Scientist: The target is the YokE-like PH domain-containing protein from Macrococcus.

Target sequence: MIKTACKIKTFNFRIVNFPGELILDTTSQLIIFNPLLEAAVNSHSIPIDEIETYRFKKSILKSKFEIYYRSEWYTFTDFTDENYLKIISYLEEIKDERHLRMT

Starting minibinder: GLYEVFLYILRKLAKDWSEDEVKKYADAFVEEIEENIERMKRKGILTKENVKNFISYEIKSAYIKLQGEDIDEAYVYKVVEEAFEEAGYVVNN

Modelled complex:
């Protein structure tokens, strides 16, 4: 299980990046986001085999990790450590044996 | 357009920067904001106020990261409003 503190981009009433924890659970094969405060943002549970595509974007402003799942982009940014790289590496390793799509 | 908005903001807030640096960051901001404008459209929340607030949020976040110090949020919003007026930028929809 790999965990990293980060933020999720919201599009509710206000467009901001909300803090929480991104988790790779290899036992259950889930990508999980748990917000720091559940009243403001929902938690998410994304089965890895249902990810249509994912991408990592690096710019001079920020790095973003994005997952496309059920017609919605989930954007994670402001990572506090390098553990997100391990999550990306895991998805890269299984993509040849899974029907993941890349953009 | 939006590029001129960011040129104004960066020239005002990052006076020490070369023109090359200003142009590079303006390009990066345009890409980020245009993507989020598209997402705002899809969610039915695209307004002039939401775009100004989002730009202010992104500018403040970048300022803290790059300058290592905070900046007054109300001042950033004022600079964004000035930039919209000077560039003649109009939010479609």
């Amino acid at each position: 299980m790999i965990k990293t503190a980060c933020k999720i981009k919201t599009f509710n009433f206000r467009i901001v990046n909300f803090p929480g924890e991104l988790i790779l659970d290899t036992t259950s094969q889930l990508i999980i986001f748990n917000p720091l405060l559940e009243a403001a943002v929902n938690s998410h549970s994304i089965p890895i085999d249902e990810i249509e595509t994912y991408r990592f974007k690096k710019s001079i402003l920020k790095s973003k990790f994005e997952i496309y799942y059920r017609s919605e982009w989930y954007t994670f940014t402001d990572f506090t450590d390098e553990n997100y790289l391990k999550i990306i590496s895991y998805l890269e390793e299984i993509k040849d044996e899974r029907h993941l799509r890349m953009t | 357009g939006l590029y001129e908005v960011f040129l104004y903001i960066l020239r005002k807030l990052a006076k020490d920067w070369s023109e090359d640096e200003v142009k590079k960051y303006a390009d990066a901001f345009v890409e980020e904001i245009e993507e989020n404008i598209e997402r705002m459209k899809r969610k039915g929340i695209l307004t002039k106020e939401n775009v100004k607030n989002f730009i202010s949020y992104e500018i403040k976040s970048a300022y803290i990261k790059l300058q290592g110090e905070d900046i007054d949020e109300a001042y950033v919003y004022k600079v964004v409003e000035e930039a919209f007026e000077e560039a003649g930028y109009v939010v479609n929809n």

All structures and binding effects here are computed, not measured.

The first mutant combines E32K, N36L, R39K and Y57F in the binder. What happens?

Colleague: Binder E32 forms salt bridges with target K9, K62 and K64, and N36 touches target K9. Binder R39 pairs with target E66, while Y57 meets target V16 and N17. Computed binding drops sharply, and no reliable complex emerges. Placing a lysine among three target lysines is a plausible cause, though any of the mutations could contribute.

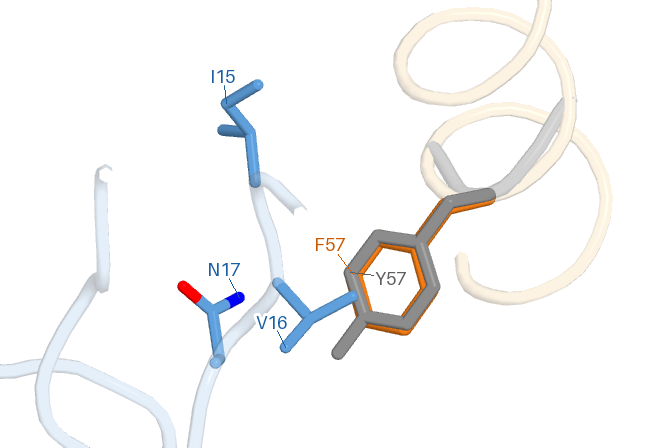
Y57F overlaid on the earlier pose near target I15, V16 and N17, with the old side chain gray, the new orange and target residues blue. The close-ups each come from a single predicted structure, whose polar contacts are dashed; a bond that most other predictions lack is treated as absent in the text.

Scientist: What about A28S, R39Y, N50S and Y57F, again from the start?

Colleague: Besides the two positions just described, A28 rests against target I60 and L61, and N50 grazes target F13. The calculation strongly disfavors this mutant and cannot place it confidently. Losing the charge at 39 and making a hydrophobic contact more polar may both matter.

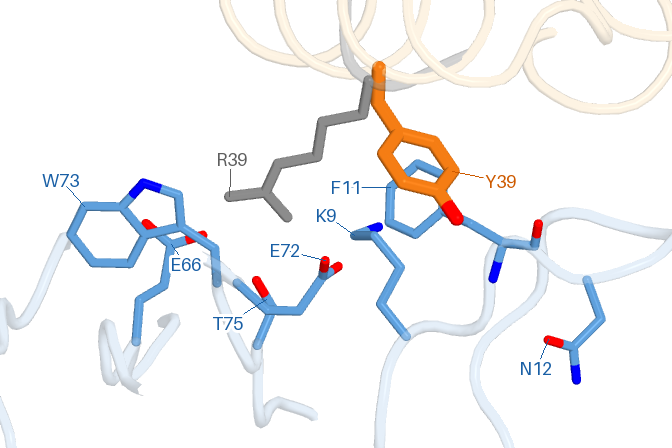
R39Y overlaid on the earlier pose near target F11, E66, W73 and T75.

Scientist: And N36D with R42E, both in helix 2?

Colleague: N36 lies against target K9, while R42 has no steady partner. This is a better predicted binder and becomes the current lead. D36 forms a salt bridge with target K9, and binder M40 and F54 shift from target I15 toward F11. E42 still lacks a steady contact, but both mutations add negative charge, which probably suits this lysine-rich surface.

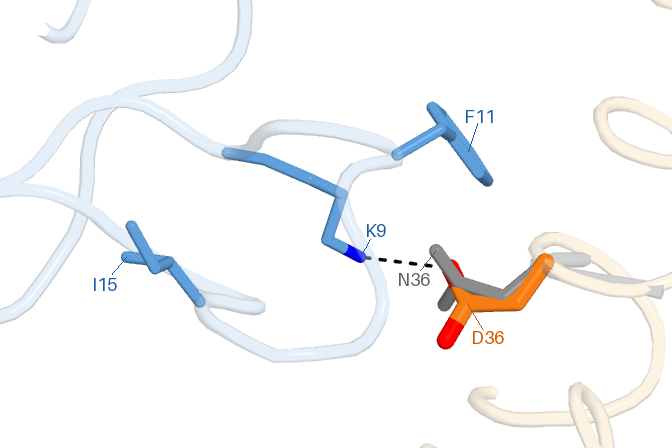
N36D beside target K9, F11 and I15.

Scientist: Keeping those, what do K24E and E35N do?

Colleague: K24 leans on target I60, and E35 bridges to target R55 and K64. The pair is expected to hurt. E24 keeps its contact, but N35 hardly reaches either basic residue, so the lost salt bridges are the likely cost.

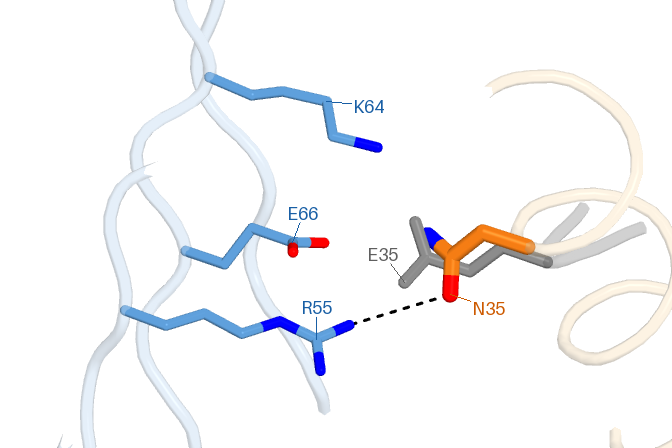
E35N beside target R55, K64 and E66.

Scientist: Suppose the current lead takes Y25Q, D36V, R39A and Y57L.

Colleague: Y25 covers target I60 and L61, D36 and R39 pair with target K9 and E66, and Y57 touches target V16 and N17. The result is a much poorer predicted binder with no dependable pose. It probably gives up too much charge pairing and aromatic surface at once.

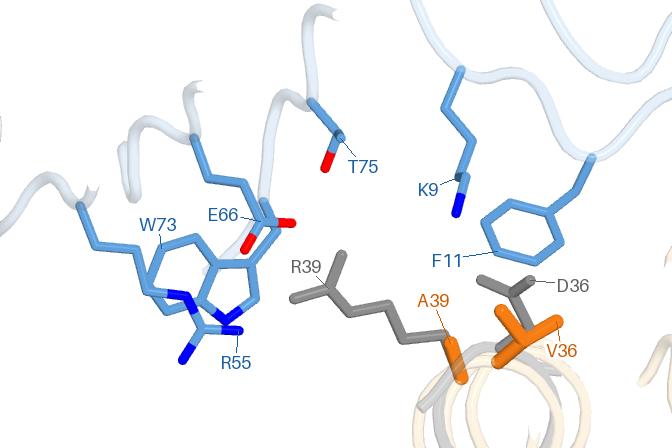
R39A and D36V overlaid on the earlier pose near target K9, F11 and E66.

Scientist: How about R39M with Y57K?

Colleague: Besides its salt bridge, R39 lies against target F11 and W73 and hydrogen-bonds to T75. Binder Y57, in helix 3, sits on target V16 and N17. Computed binding goes down. M39 retains only the F11 contact, and the new lysine finds no lasting partner. Methionine seems to replace some of arginine's packing but none of its polar interactions.

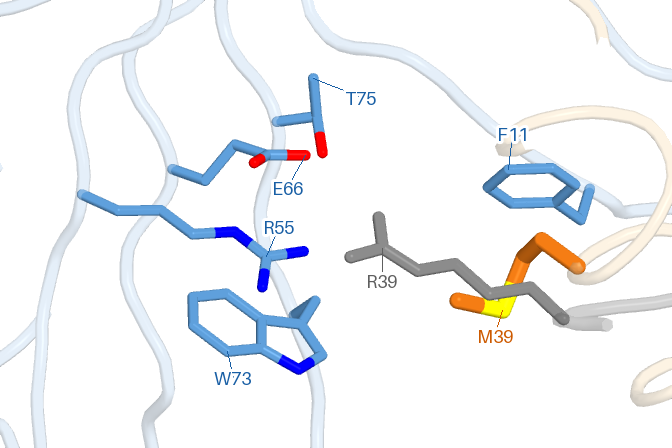
R39M beside target F11, E66, W73 and T75.

Scientist: What comes of A28P and R39P?

Colleague: A28 faces target I60 and L61, and R39 occupies the site around target E66. These mutations are predicted to impair binding severely, leaving the pose uncertain. Both fall in helix 2, where proline, lacking a backbone NH, would probably distort the main binding helix.

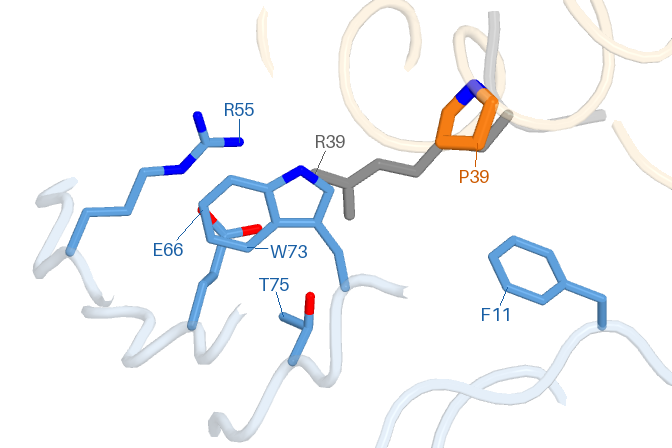
R39P beside target F11, E66, W73 and T75.

Scientist: And F29K with M40E?

Colleague: F29 contacts target L61, and M40 contacts target F11 and F13. This mutant is heavily disfavored, with no convincing complex. Both mutations put charges against hydrophobic loop residues, where shedding water is likely to be costly.

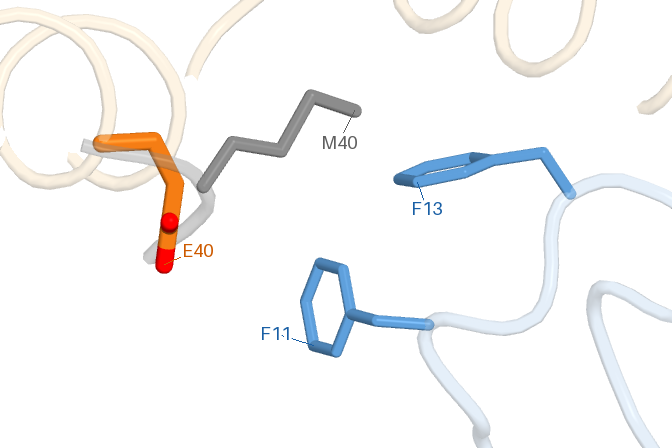
M40E overlaid on the earlier pose near target F11 and F13.

Scientist: D36 and R39 pair with target K9 and E66. What if they are changed by D36E and R39K?

Colleague: That gives a poorer predicted binder. Both salt bridges survive, but binder E32 loses its bridge to target K9, and F54 leaves target F11 and V16. The altered side-chain lengths may unsettle their neighbors, although neither mutation can be blamed alone.

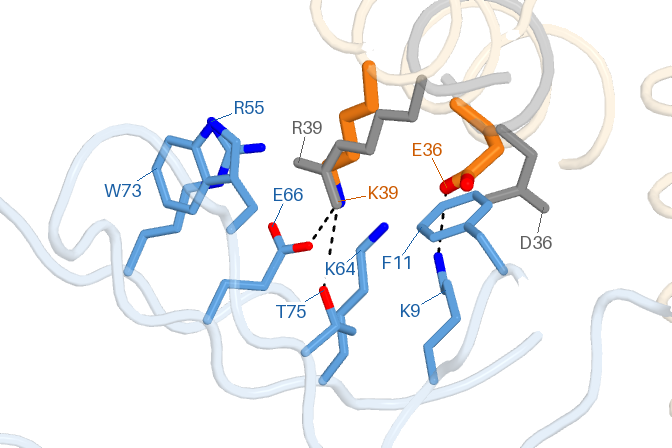
R39K and D36E beside target K9, F11, K64 and E66.

Scientist: How do K43A and A62F fare?

Colleague: K43 touches target F11 and pairs with target E72, while binder A62 only skims target L61. Computed binding goes up, and both mutations join the current lead. Binder F62 now rests on L61, which may outweigh the salt bridge lost at 43. Binder I45 and F54 also reach target R14, and E58 gains a bridge to target K9.

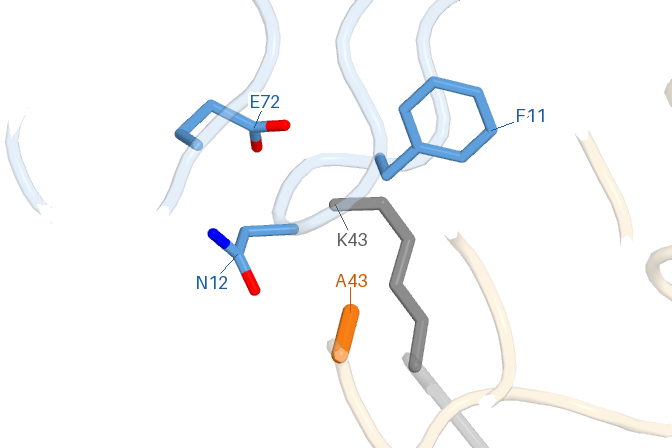
K43A beside target F11, N12 and E72.

Scientist: From there, what about Y25F and F54L?

Colleague: Y25 lies on target I60 and L61, and F54 spans target K9, F11, R14 and V16. The pair is expected to hurt badly. F25 keeps its contacts, but L54 only brushes target K9 and I15. Giving up that packing with nothing in return is a likely cause, though the missing hydroxyl at 25 could matter too.

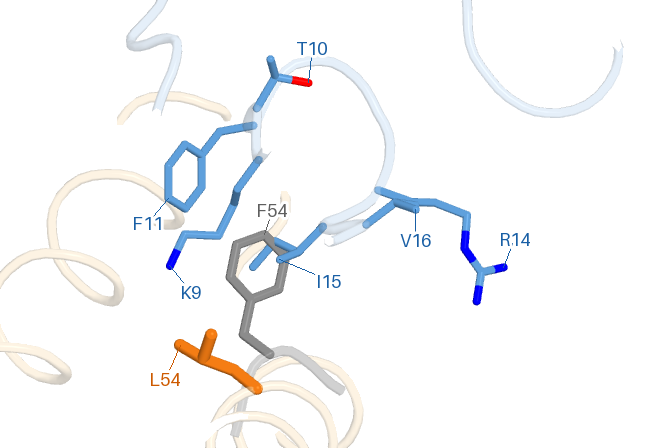
F54L beside target K9, F11, R14, I15 and V16.

Scientist: What does the calculation make of E32R with E58Y?

Colleague: Both glutamates pair with target K9 and K62, and E32 also with K64. It strongly disfavors the mutant and yields no trustworthy pose. The lysine cluster would lose two acidic partners and face an arginine, presumably turning attraction into repulsion.

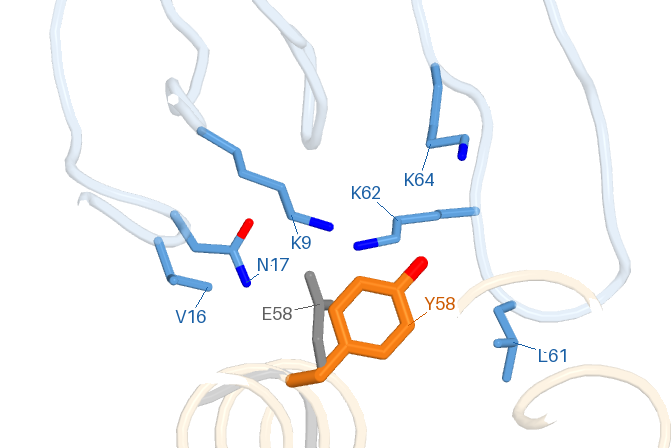
E58Y overlaid on the earlier pose near target K9, N17, K62 and K64.

Scientist: And R39Q with S61N?

Colleague: R39 engages target F11, W73 and E66, and binder S61 hydrogen-bonds to target N17. Computed binding falls steeply. Q39 keeps F11 and hydrogen-bonds to target K9, but loses E66 and W73, while N61 scarcely reaches target D78. This again suggests that position 39 benefits from a positive charge.

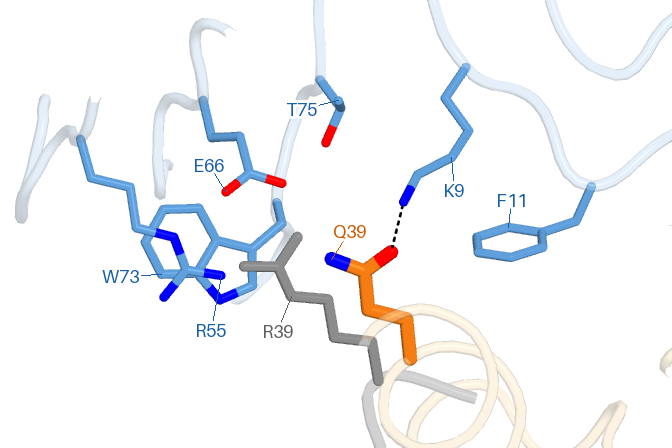
R39Q beside target K9, F11, E66 and W73.

Scientist: What happens with F29I, E32R, E35H and E58F together?

Colleague: F29 touches target L61, and the three glutamates between them pair with target K9, R55, K57, K62 and K64. This is a far poorer predicted binder, and its placement is unresolved. Stripping the acids that face this basic surface is the simplest explanation.

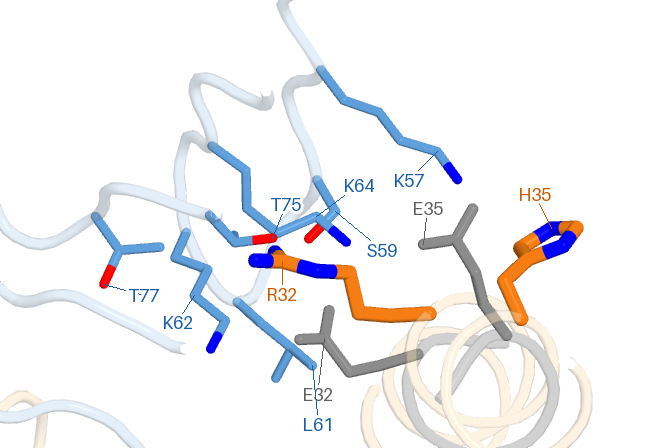
E32R and E35H overlaid on the earlier pose near target K57, K62 and K64.

Scientist: How about F29W, R39K, F54D and S61M?

Colleague: F29 meets target L61, R39 pairs with target E66, F54 covers target K9, F11, R14 and V16, and S61 bonds to target N17. The combination is predicted to improve binding and becomes the current lead. W29 stays on L61, K39 keeps the E66 bridge and bonds to target T75, and D54 pairs with target K9. M61 only grazes target K7.

Unlike leucine, aspartate at 54 may repay lost packing with a salt bridge, and tryptophan offers more surface at 29. No single mutation can take the credit, and R39K also appears in disfavored mutants.

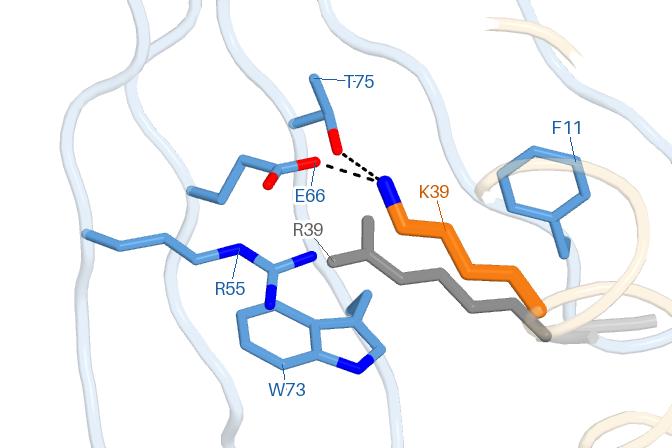
R39K beside target F11, E66, W73 and T75.

Scientist: On that background, what do K24R, E35D, E42I and A43V do?

Colleague: K24 touches target I60, E35 pairs with target K57 and K64, E42 now hydrogen-bonds to target Y68, and A43 sits on target F11. Computed binding goes down a long way. I42 touches Y68 without the hydrogen bond, and R24 and V43 make only glancing contacts. D35 keeps its bridges and adds target R55, so the contacts only partly explain so large a drop.

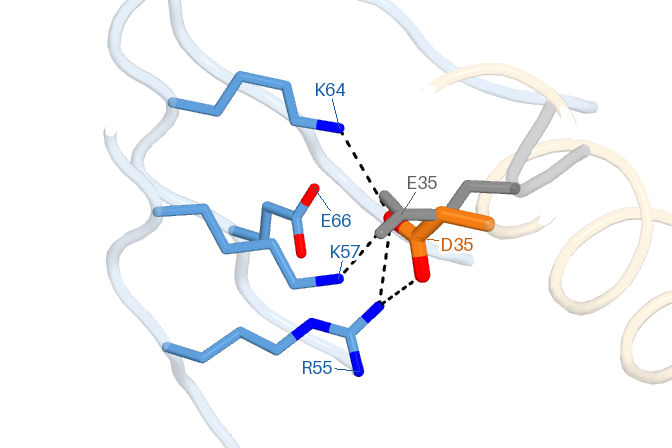
E35D beside target R55, K57, K64 and E66.

Scientist: And E42K, Y57S, E58K and K65L?

Colleague: E42 bonds to target Y68, Y57 rests on target N17, E58 pairs with target K9 and K62, and K65 just reaches target L61. The mutant is strongly disfavored, with no reliable bound arrangement. Reversing the charge at 58 probably repels those lysines, and the other mutations may add to the loss.

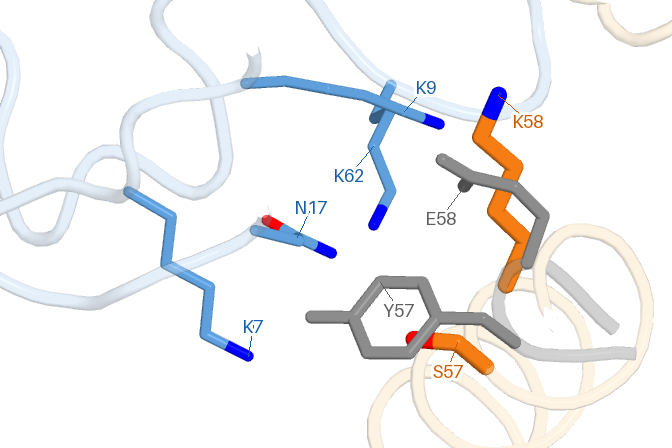
E58K and Y57S overlaid on the earlier pose near target K7, K9, N17 and K62.

Scientist: Which design comes out best overall?

Colleague: The one carrying F29W, D36 from N36D, R39K, R42E, K43A, F54D, S61M and A62F. It is a far better predicted binder than the starting design, with a confidently modelled interface.

Final sequence: GLYEVFLYILRKLAKDWSEDEVKKYADAWVEEIEEDIEKMKEAGILTKENVKNDISYEIKMFYIKLQGEDIDEAYVYKVVEEAFEEAGYVVNN

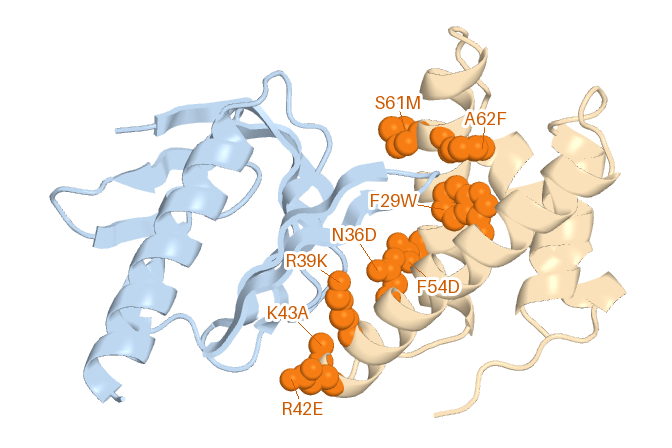
The final complex, with the target pale blue, the binder pale orange and side chains that differ from the start as orange spheres.

Scientist: So what does this target want from a binder?

Colleague: The predictions favor acids facing the lysines on its strands. Binder E32 pairs with target K62 and K64, E35 with target K57 and K64, D36 and D54 with target K9, and E58 with target K9 and K62. Position 39 is the exception: lysine or arginine there pairs with target E66 while lying against F11 and W73.

They also favor nonpolar surface over two target loops. Binder Y25, A28, W29 and F62 cover the loop bearing target I60 and L61, while M40, A43 and I45 cover the one around target F11. At the edges, binder E42 hydrogen-bonds to target Y68, and Y57 rests on target N17.

The calculation argues against positive charge at binder positions 32 and 58, neutral residues at 35 and 39, charges at 29 and 40, proline in helix 2, and a smaller residue at 54 that gains no new interaction. Every mutant changes several positions, so these preferences are inferred from combinations.